The target is a small metal-binding protein from Zetaproteobacteria.

Target sequence: MKKILFLFSLLAFSLPAHAGLTSVEDRAQEVRAQVEGNNNYHAELARQFATIAVTEKGEHDTQTAQEFIKMAEEHAAQAGGAQ

Starting nanobody, numbered sequentially along the chain: QVQLVETGGGLVQAGGSLRLSCAASGNLSSYLFTGWFRQAPGKQRELVAAILPGGDTNYADSVKGRFTISRDNTKGSVYLQMNSLKPEDTAVYYCAAIRVTTGGYVDKYWGRGTQVTVSS

A model of the two together, with the target as the first chain:
């Protein structure tokens, strides 16, 4: 008699290793992935705020860049996922 | 292109209130972000408050509950009501309008700024 043991590998949710060290560019890429193919109001705001955030970072406006990427992430969360 | 003019700055005691106004020489409805930034001496410019096309608002944590952004659609003006002012709110306040073009470029327009000074 063979008992098949299903090992449920719980996907370990790795915490963001360094949330304070994650670049604006990496966060913008994640925002775009979160809303891929989604065309609603929040998804469009999320993409545009991510673009603004990366631009502000490139201009060395680091505090402003952090505020815009935070807004991008908040709208991405409200968009309801990828489509 | 839009031109932005801020008014309403001045000297006020701690705990006081001011109302800033931003008059636009054009239509702000095509802009993703309309809002206020501030810059104190020796500090980076920081976002204070924004009003978005759908009417959502965003605030810096340091001003949340004390400042209120609003828009008058009939005048095309944006306002910042600043209550319970603290010396730490002392800065030049700038009105800004920001959009992302079809090519992914960021257009930013700034007013000349208005000084807010909060004395203790």

All structures and binding outcomes here are computed predictions, and none comes from an experiment.

## Round 1

With p.Leu52Gln/p.Val106Glu, predicted affinity is far lower than for the starting nanobody, which remains the reference. Binder Leu52, in CDR2, rests against target Phe49, and binder Val106, in CDR3, against target Thr51, Ile52 and Thr55. The variant cannot be placed reliably, possibly because an amide and a carboxylate are costly to bury against these largely nonpolar patches.

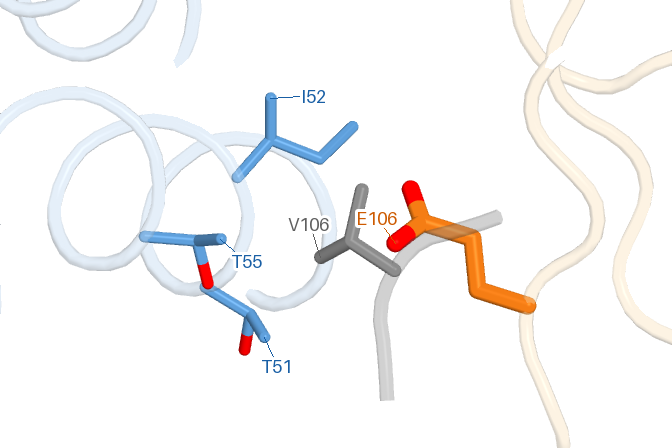
p.Val106Glu laid onto the earlier pose, with the old side chain gray, the new one orange, and target Thr51, Ile52 and Thr55 blue. Here and below, any dashes link polar atoms that lie close in one sampled model; the description keeps to bonds found in a majority of the models.

## Round 2

The CDR2 swaps p.Gly54Ser/p.Asp56Tyr lower predicted affinity sharply. Both original residues meet target Tyr41, the glycine through a backbone hydrogen bond. Binder Ser54 still bonds to that ring and also packs against it, but binder Tyr56 turns to target Glu74 and His75. Binder Phe33 loses target Phe49, so the added bulk may disturb packing nearby.

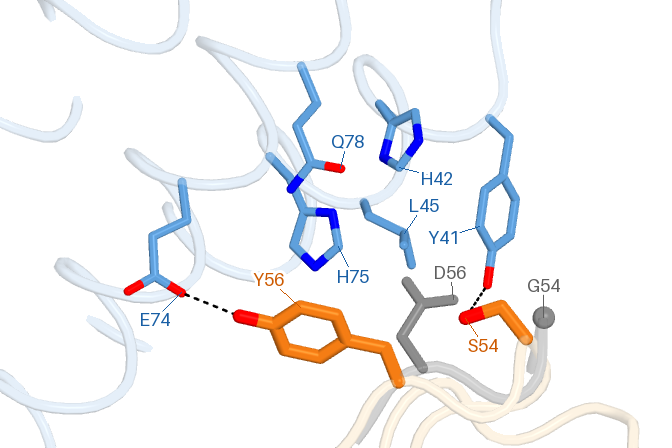
p.Gly54Ser/p.Asp56Tyr beside target Tyr41, Glu74 and His75.

## Round 3

For p.Leu52Thr/p.Val106Ile, predicted affinity is much lower. Binder Thr52 keeps target Phe49 and adds target Leu45 and a hydrogen bond to target Tyr41, while binder Ile106 gives up target Thr51. Binder Leu32 also loses target Phe49, and framework Gln44 loses its hydrogen bonds to target Thr62 and Gln63. These losses appear to outweigh the local gains.

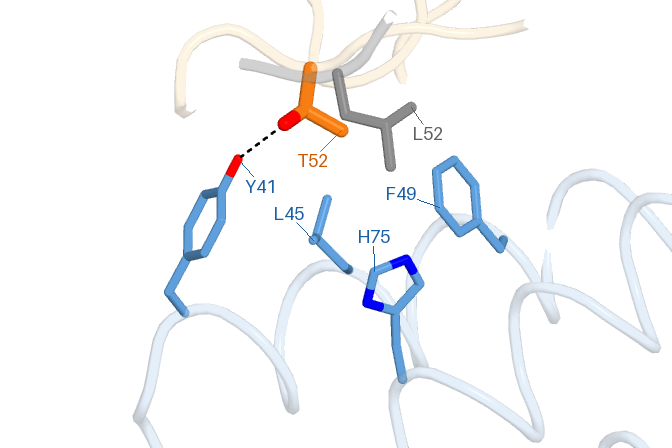
p.Leu52Thr with target Tyr41, Leu45 and Phe49.

## Round 4

The pair p.Leu32Thr/p.Asn58Glu gives higher predicted affinity and becomes the reference. In CDR1, Leu32 lies against target Leu45, Gln48 and Phe49. Threonine drops the first but hydrogen-bonds to the glutamine, plausibly suiting a partly polar site.

In CDR2, Glu58 retains target Met71 and trades the asparagine's hydrogen bond with target Glu74 for one with target His75. The gain comes despite like charges now sitting close at target Glu74, and despite a lost salt bridge between binder Asp61 and target Lys70. Neither swap can be credited alone.

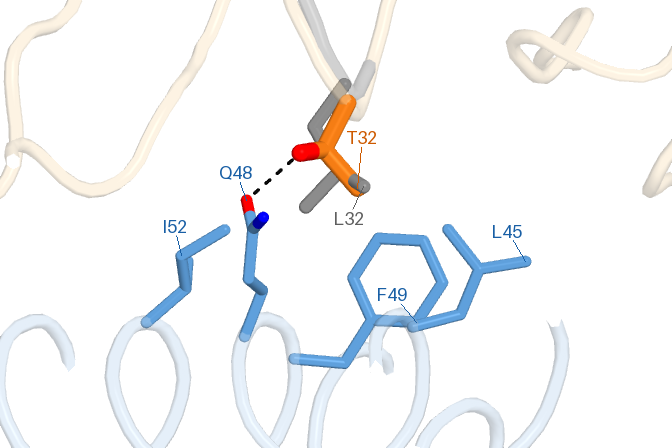
p.Leu32Thr with target Leu45, Gln48 and Phe49.

## Round 5

After p.Leu52Tyr/p.Val100Ile, predicted affinity is lower. Binder Tyr52 spreads beyond target Phe49 to target Leu45, Met71 and His75, while CDR3 Ile100 keeps valine's contacts with target Gln48, Thr51 and Ile52. Framework Phe37, however, shifts from target Thr64 and Phe68 to target Glu67. The larger side chains may unseat the framework.

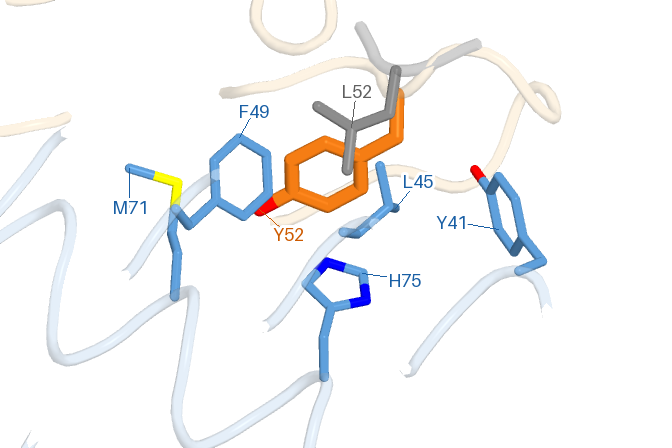
p.Leu52Tyr among target Leu45, Phe49, Met71 and His75.

## Round 6

The swaps p.Thr32Ser/p.Glu58Ser leave predicted affinity about unchanged, and the reference stands. Binder Ser32 preserves the hydrogen bond to target Gln48 but not the packing against target Phe49. Binder Ser58 only grazes target Met71 and loses target His75. Relief from repulsion by target Glu74, with new packing of binder Leu52 against target Leu45, may offset these losses.

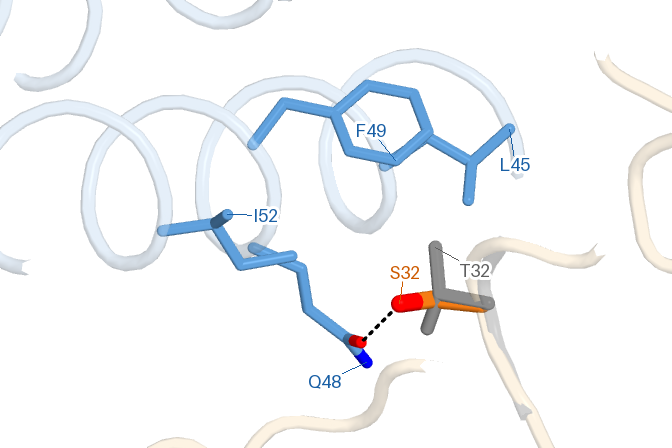
p.Thr32Ser near target Gln48 and Phe49.

## Round 7

Predicted affinity for p.Glu58Thr/p.Val106Gly is far lower. The swaps shorten the side chain that reaches target Met71 and His75 and remove the one covering target Thr51, Ile52 and Thr55. No dependable binding arrangement emerges, so lost packing and a more flexible CDR3 are only possible causes.

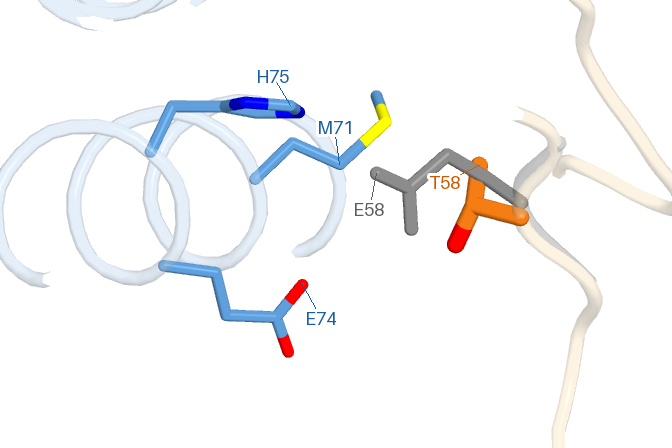
p.Glu58Thr overlaid on the earlier pose, with target Met71, Glu74 and His75.

## Round 8

With p.Phe33Leu/p.Pro53Gln, predicted affinity is higher, and both swaps enter the reference. CDR1 Leu33 keeps target Phe49 and Phe68 but not Met71, and neighbouring binder Thr32 gains target Ile52. Binder position 53 stays peripheral, brushing target Tyr41 and Leu45 as proline and target Tyr41 and Gln48 as glutamine. Binder Glu58 loses its bond to target His75. CDR1 may settle more comfortably, but the contacts do not clearly explain the gain or assign it to either swap.

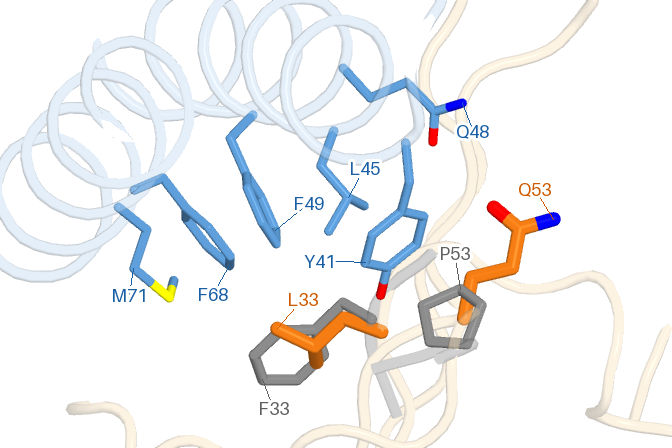
p.Phe33Leu/p.Pro53Gln with target Tyr41, Gln48, Phe49, Phe68 and Met71.

## Round 9

Introducing p.Thr32Tyr/p.Gly55Leu makes predicted affinity much lower. Binder Tyr32 leans on target Leu45 and Gln48, forfeiting threonine's hydrogen bond and its packing with target Phe49 and Ile52. The ring may be too large for that site. CDR2 position 55 merely skims target Tyr41 before and after, although replacing glycine could strain the loop.

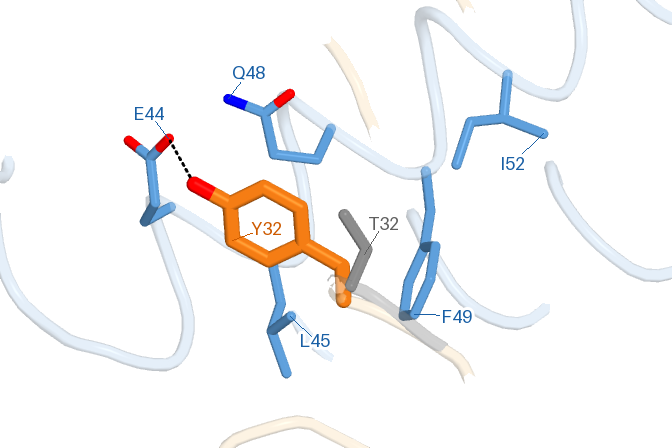
p.Thr32Tyr beside target Leu45, Gln48, Phe49 and Ile52.

## Round 10

In CDR3, p.Val100Ala/p.Lys108Tyr yields far lower predicted affinity. Binder Ala100 reaches the same target residues as valine, with less nonpolar surface to offer. Binder Lys108 forms salt bridges with target Glu56 and Glu59, whereas tyrosine packs against target Thr55 and Glu56 and hydrogen-bonds to the latter. A neutral ring is probably a poor substitute for charge pairing here.

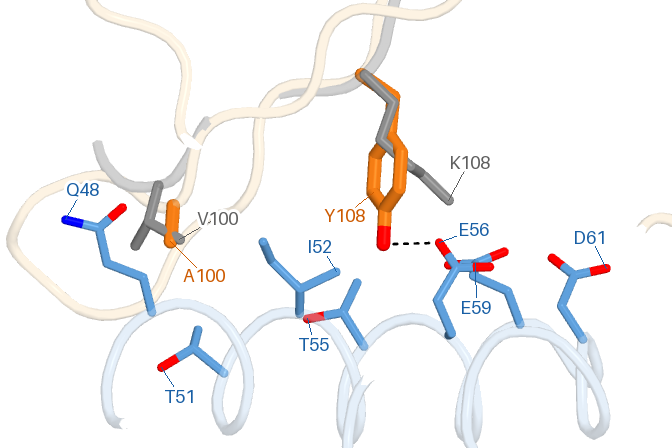
p.Val100Ala/p.Lys108Tyr with target Gln48, Ile52, Thr55, Glu56 and Glu59.

## Round 11

For p.Leu52Arg/p.Val106Pro, predicted affinity is far below the reference. Binder Leu52 now covers target Leu45 and Phe49, and binder Val106 still covers target Thr51, Ile52 and Thr55. The variant's placement is too uncertain to assign contacts. Arginine brings charge to a hydrophobic patch and proline restricts the backbone, and either could be disruptive.

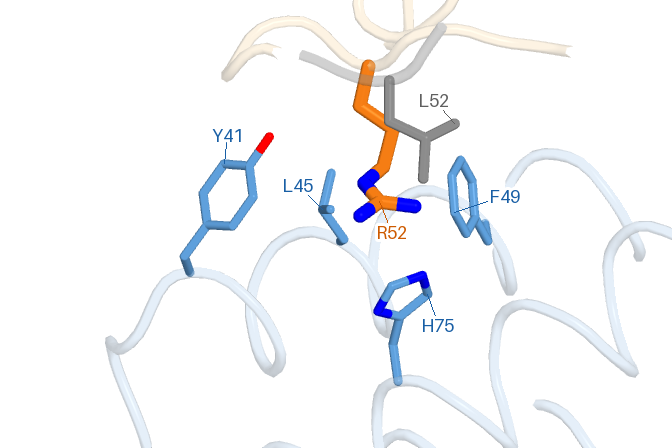
p.Leu52Arg near target Leu45 and Phe49.

## Round 12

The combination p.Leu52Arg/p.Asp56Phe has much lower predicted affinity. Binder Arg52 retains target Phe49 and bonds to target His75 but leaves target Leu45. Binder Phe56 hardly reaches target Tyr41, which the aspartate both packs against and hydrogen-bonds. The backbone bond to that tyrosine also moves from binder Gly54 to Gln53. A looser hold on target Tyr41 and Leu45 may explain the drop.

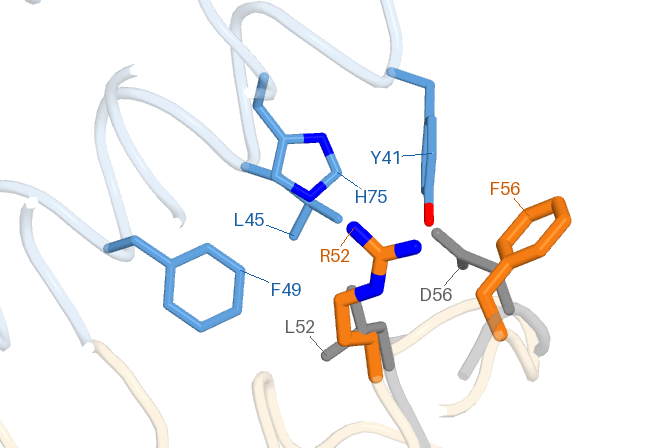
p.Leu52Arg/p.Asp56Phe with target Tyr41, Leu45, Phe49 and His75.

## Round 13

Predicted affinity with p.Asp56Glu/p.Tyr105Thr is essentially level, and neither swap is carried forward. Binder Glu56 reproduces aspartate's hydrogen bond and packing with target Tyr41, suggesting that either acid fits. CDR3 position 105 makes no persistent target contact as tyrosine or threonine.

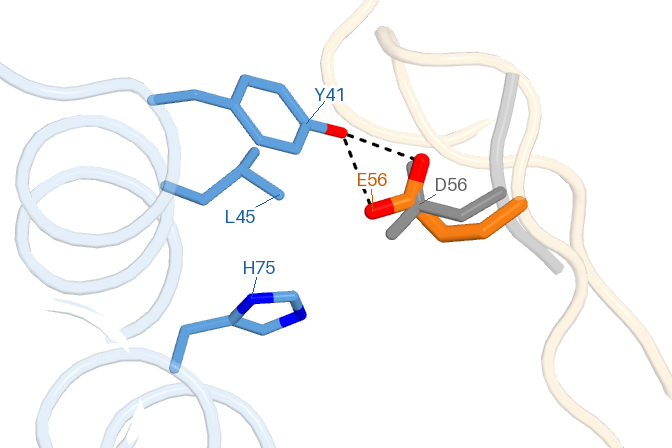
p.Asp56Glu beside target Tyr41, Leu45 and His75.

## Round 14

The CDR3 swaps p.Ile98Thr/p.Lys108Ile lower predicted affinity greatly. They make the side chain against target Ile52 and Phe68 smaller and more polar, and remove the charge paired with target Glu56 and Glu59. The variant adopts no trustworthy pose, which could reflect either loss or both.

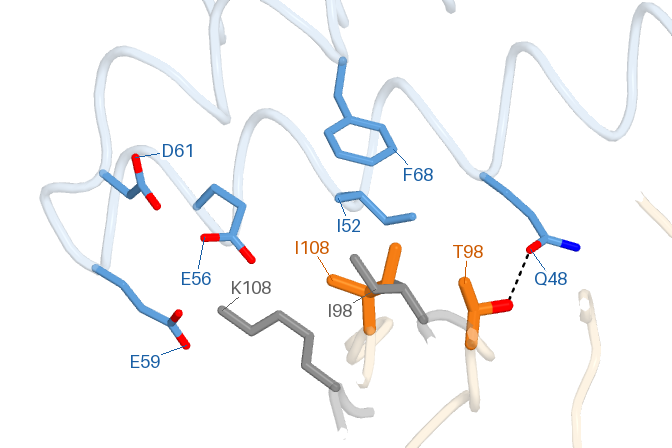
p.Ile98Thr/p.Lys108Ile with target Ile52, Glu56, Glu59 and Phe68.

## Round 15

With p.Leu33Phe/p.Val106Leu, predicted affinity is lower. Restored binder Phe33 regains target Met71, and binder Glu58 again bonds to target His75, but binder Thr32 loses target Ile52. Binder Leu106 keeps target Ile52 and Thr55 while missing Thr51. Larger hydrophobic side chains seem to fit this surface less closely.

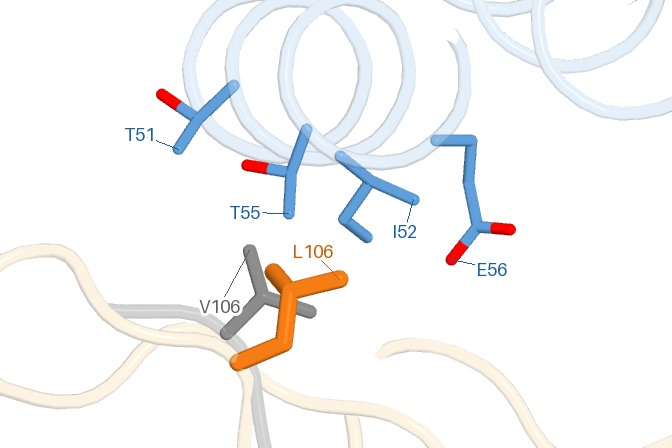
p.Val106Leu with target Thr51, Ile52 and Thr55.

## Round 16

The pair p.Leu33Tyr/p.Val106Ile gives far lower predicted affinity. Binder Tyr33 adds target Met71 to leucine's contacts but may bury a hydroxyl among nonpolar groups. Binder Ile106 misses target Thr51, as in round 3, and framework Gln44 loses its bond to the backbone of target Thr62.

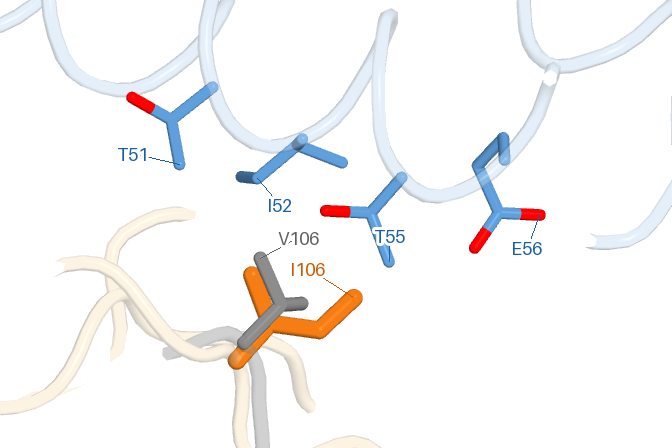
p.Val106Ile with target Thr51, Ile52 and Thr55.

## What the predictions favor

The best design is the round 8 reference, p.Leu32Thr/p.Phe33Leu/p.Pro53Gln/p.Asn58Glu. Its interface is confidently modelled, and its predicted affinity is far higher than that of the starting nanobody.

Final sequence: QVQLVETGGGLVQAGGSLRLSCAASGNLSSYTLTGWFRQAPGKQRELVAAILQGGDTEYADSVKGRFTISRDNTKGSVYLQMNSLKPEDTAVYYCAAIRVTTGGYVDKYWGRGTQVTVSS

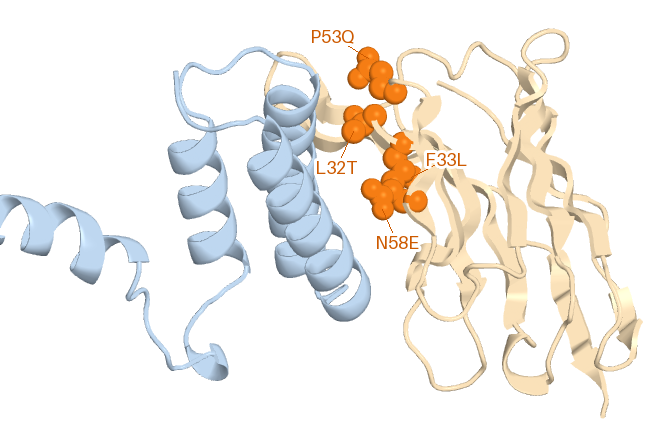
The whole final complex, with the target pale blue, the binder pale orange and side chains that differ from the start as orange spheres.

Because swaps come in pairs, preferences at single positions are inferences. The predictions favor compact aliphatic side chains against the target's helices: binder Leu33, Leu52 and Ile98 on the patch formed by target Leu45, Phe49, Ile52 and Phe68, and binder Val100 and Val106 around target Thr51 and Ile52. Framework Phe37 and Leu47, never varied, add packing against target Phe68 and Met71, respectively.

Around this core, they favor a small hydroxyl residue at binder position 32 for target Gln48, binder Gly54 and an acid at position 56 for target Tyr41, and binder Lys108 for target Glu56 and Glu59. Framework Gln44 hydrogen-bonds to target Thr62 and Gln63. Binder Glu58 lies against target Met71, though its charge appears dispensable.

The predictions argue against aromatic rings at binder positions 32, 33, 52 and 56, polar replacements for Leu52 or Ile98, and removal of the charge at 108. Every variant replacing binder Val106 has lower predicted affinity, even when that swap is conservative. Added contacts at a swapped residue offer little when packing or hydrogen bonds are lost elsewhere.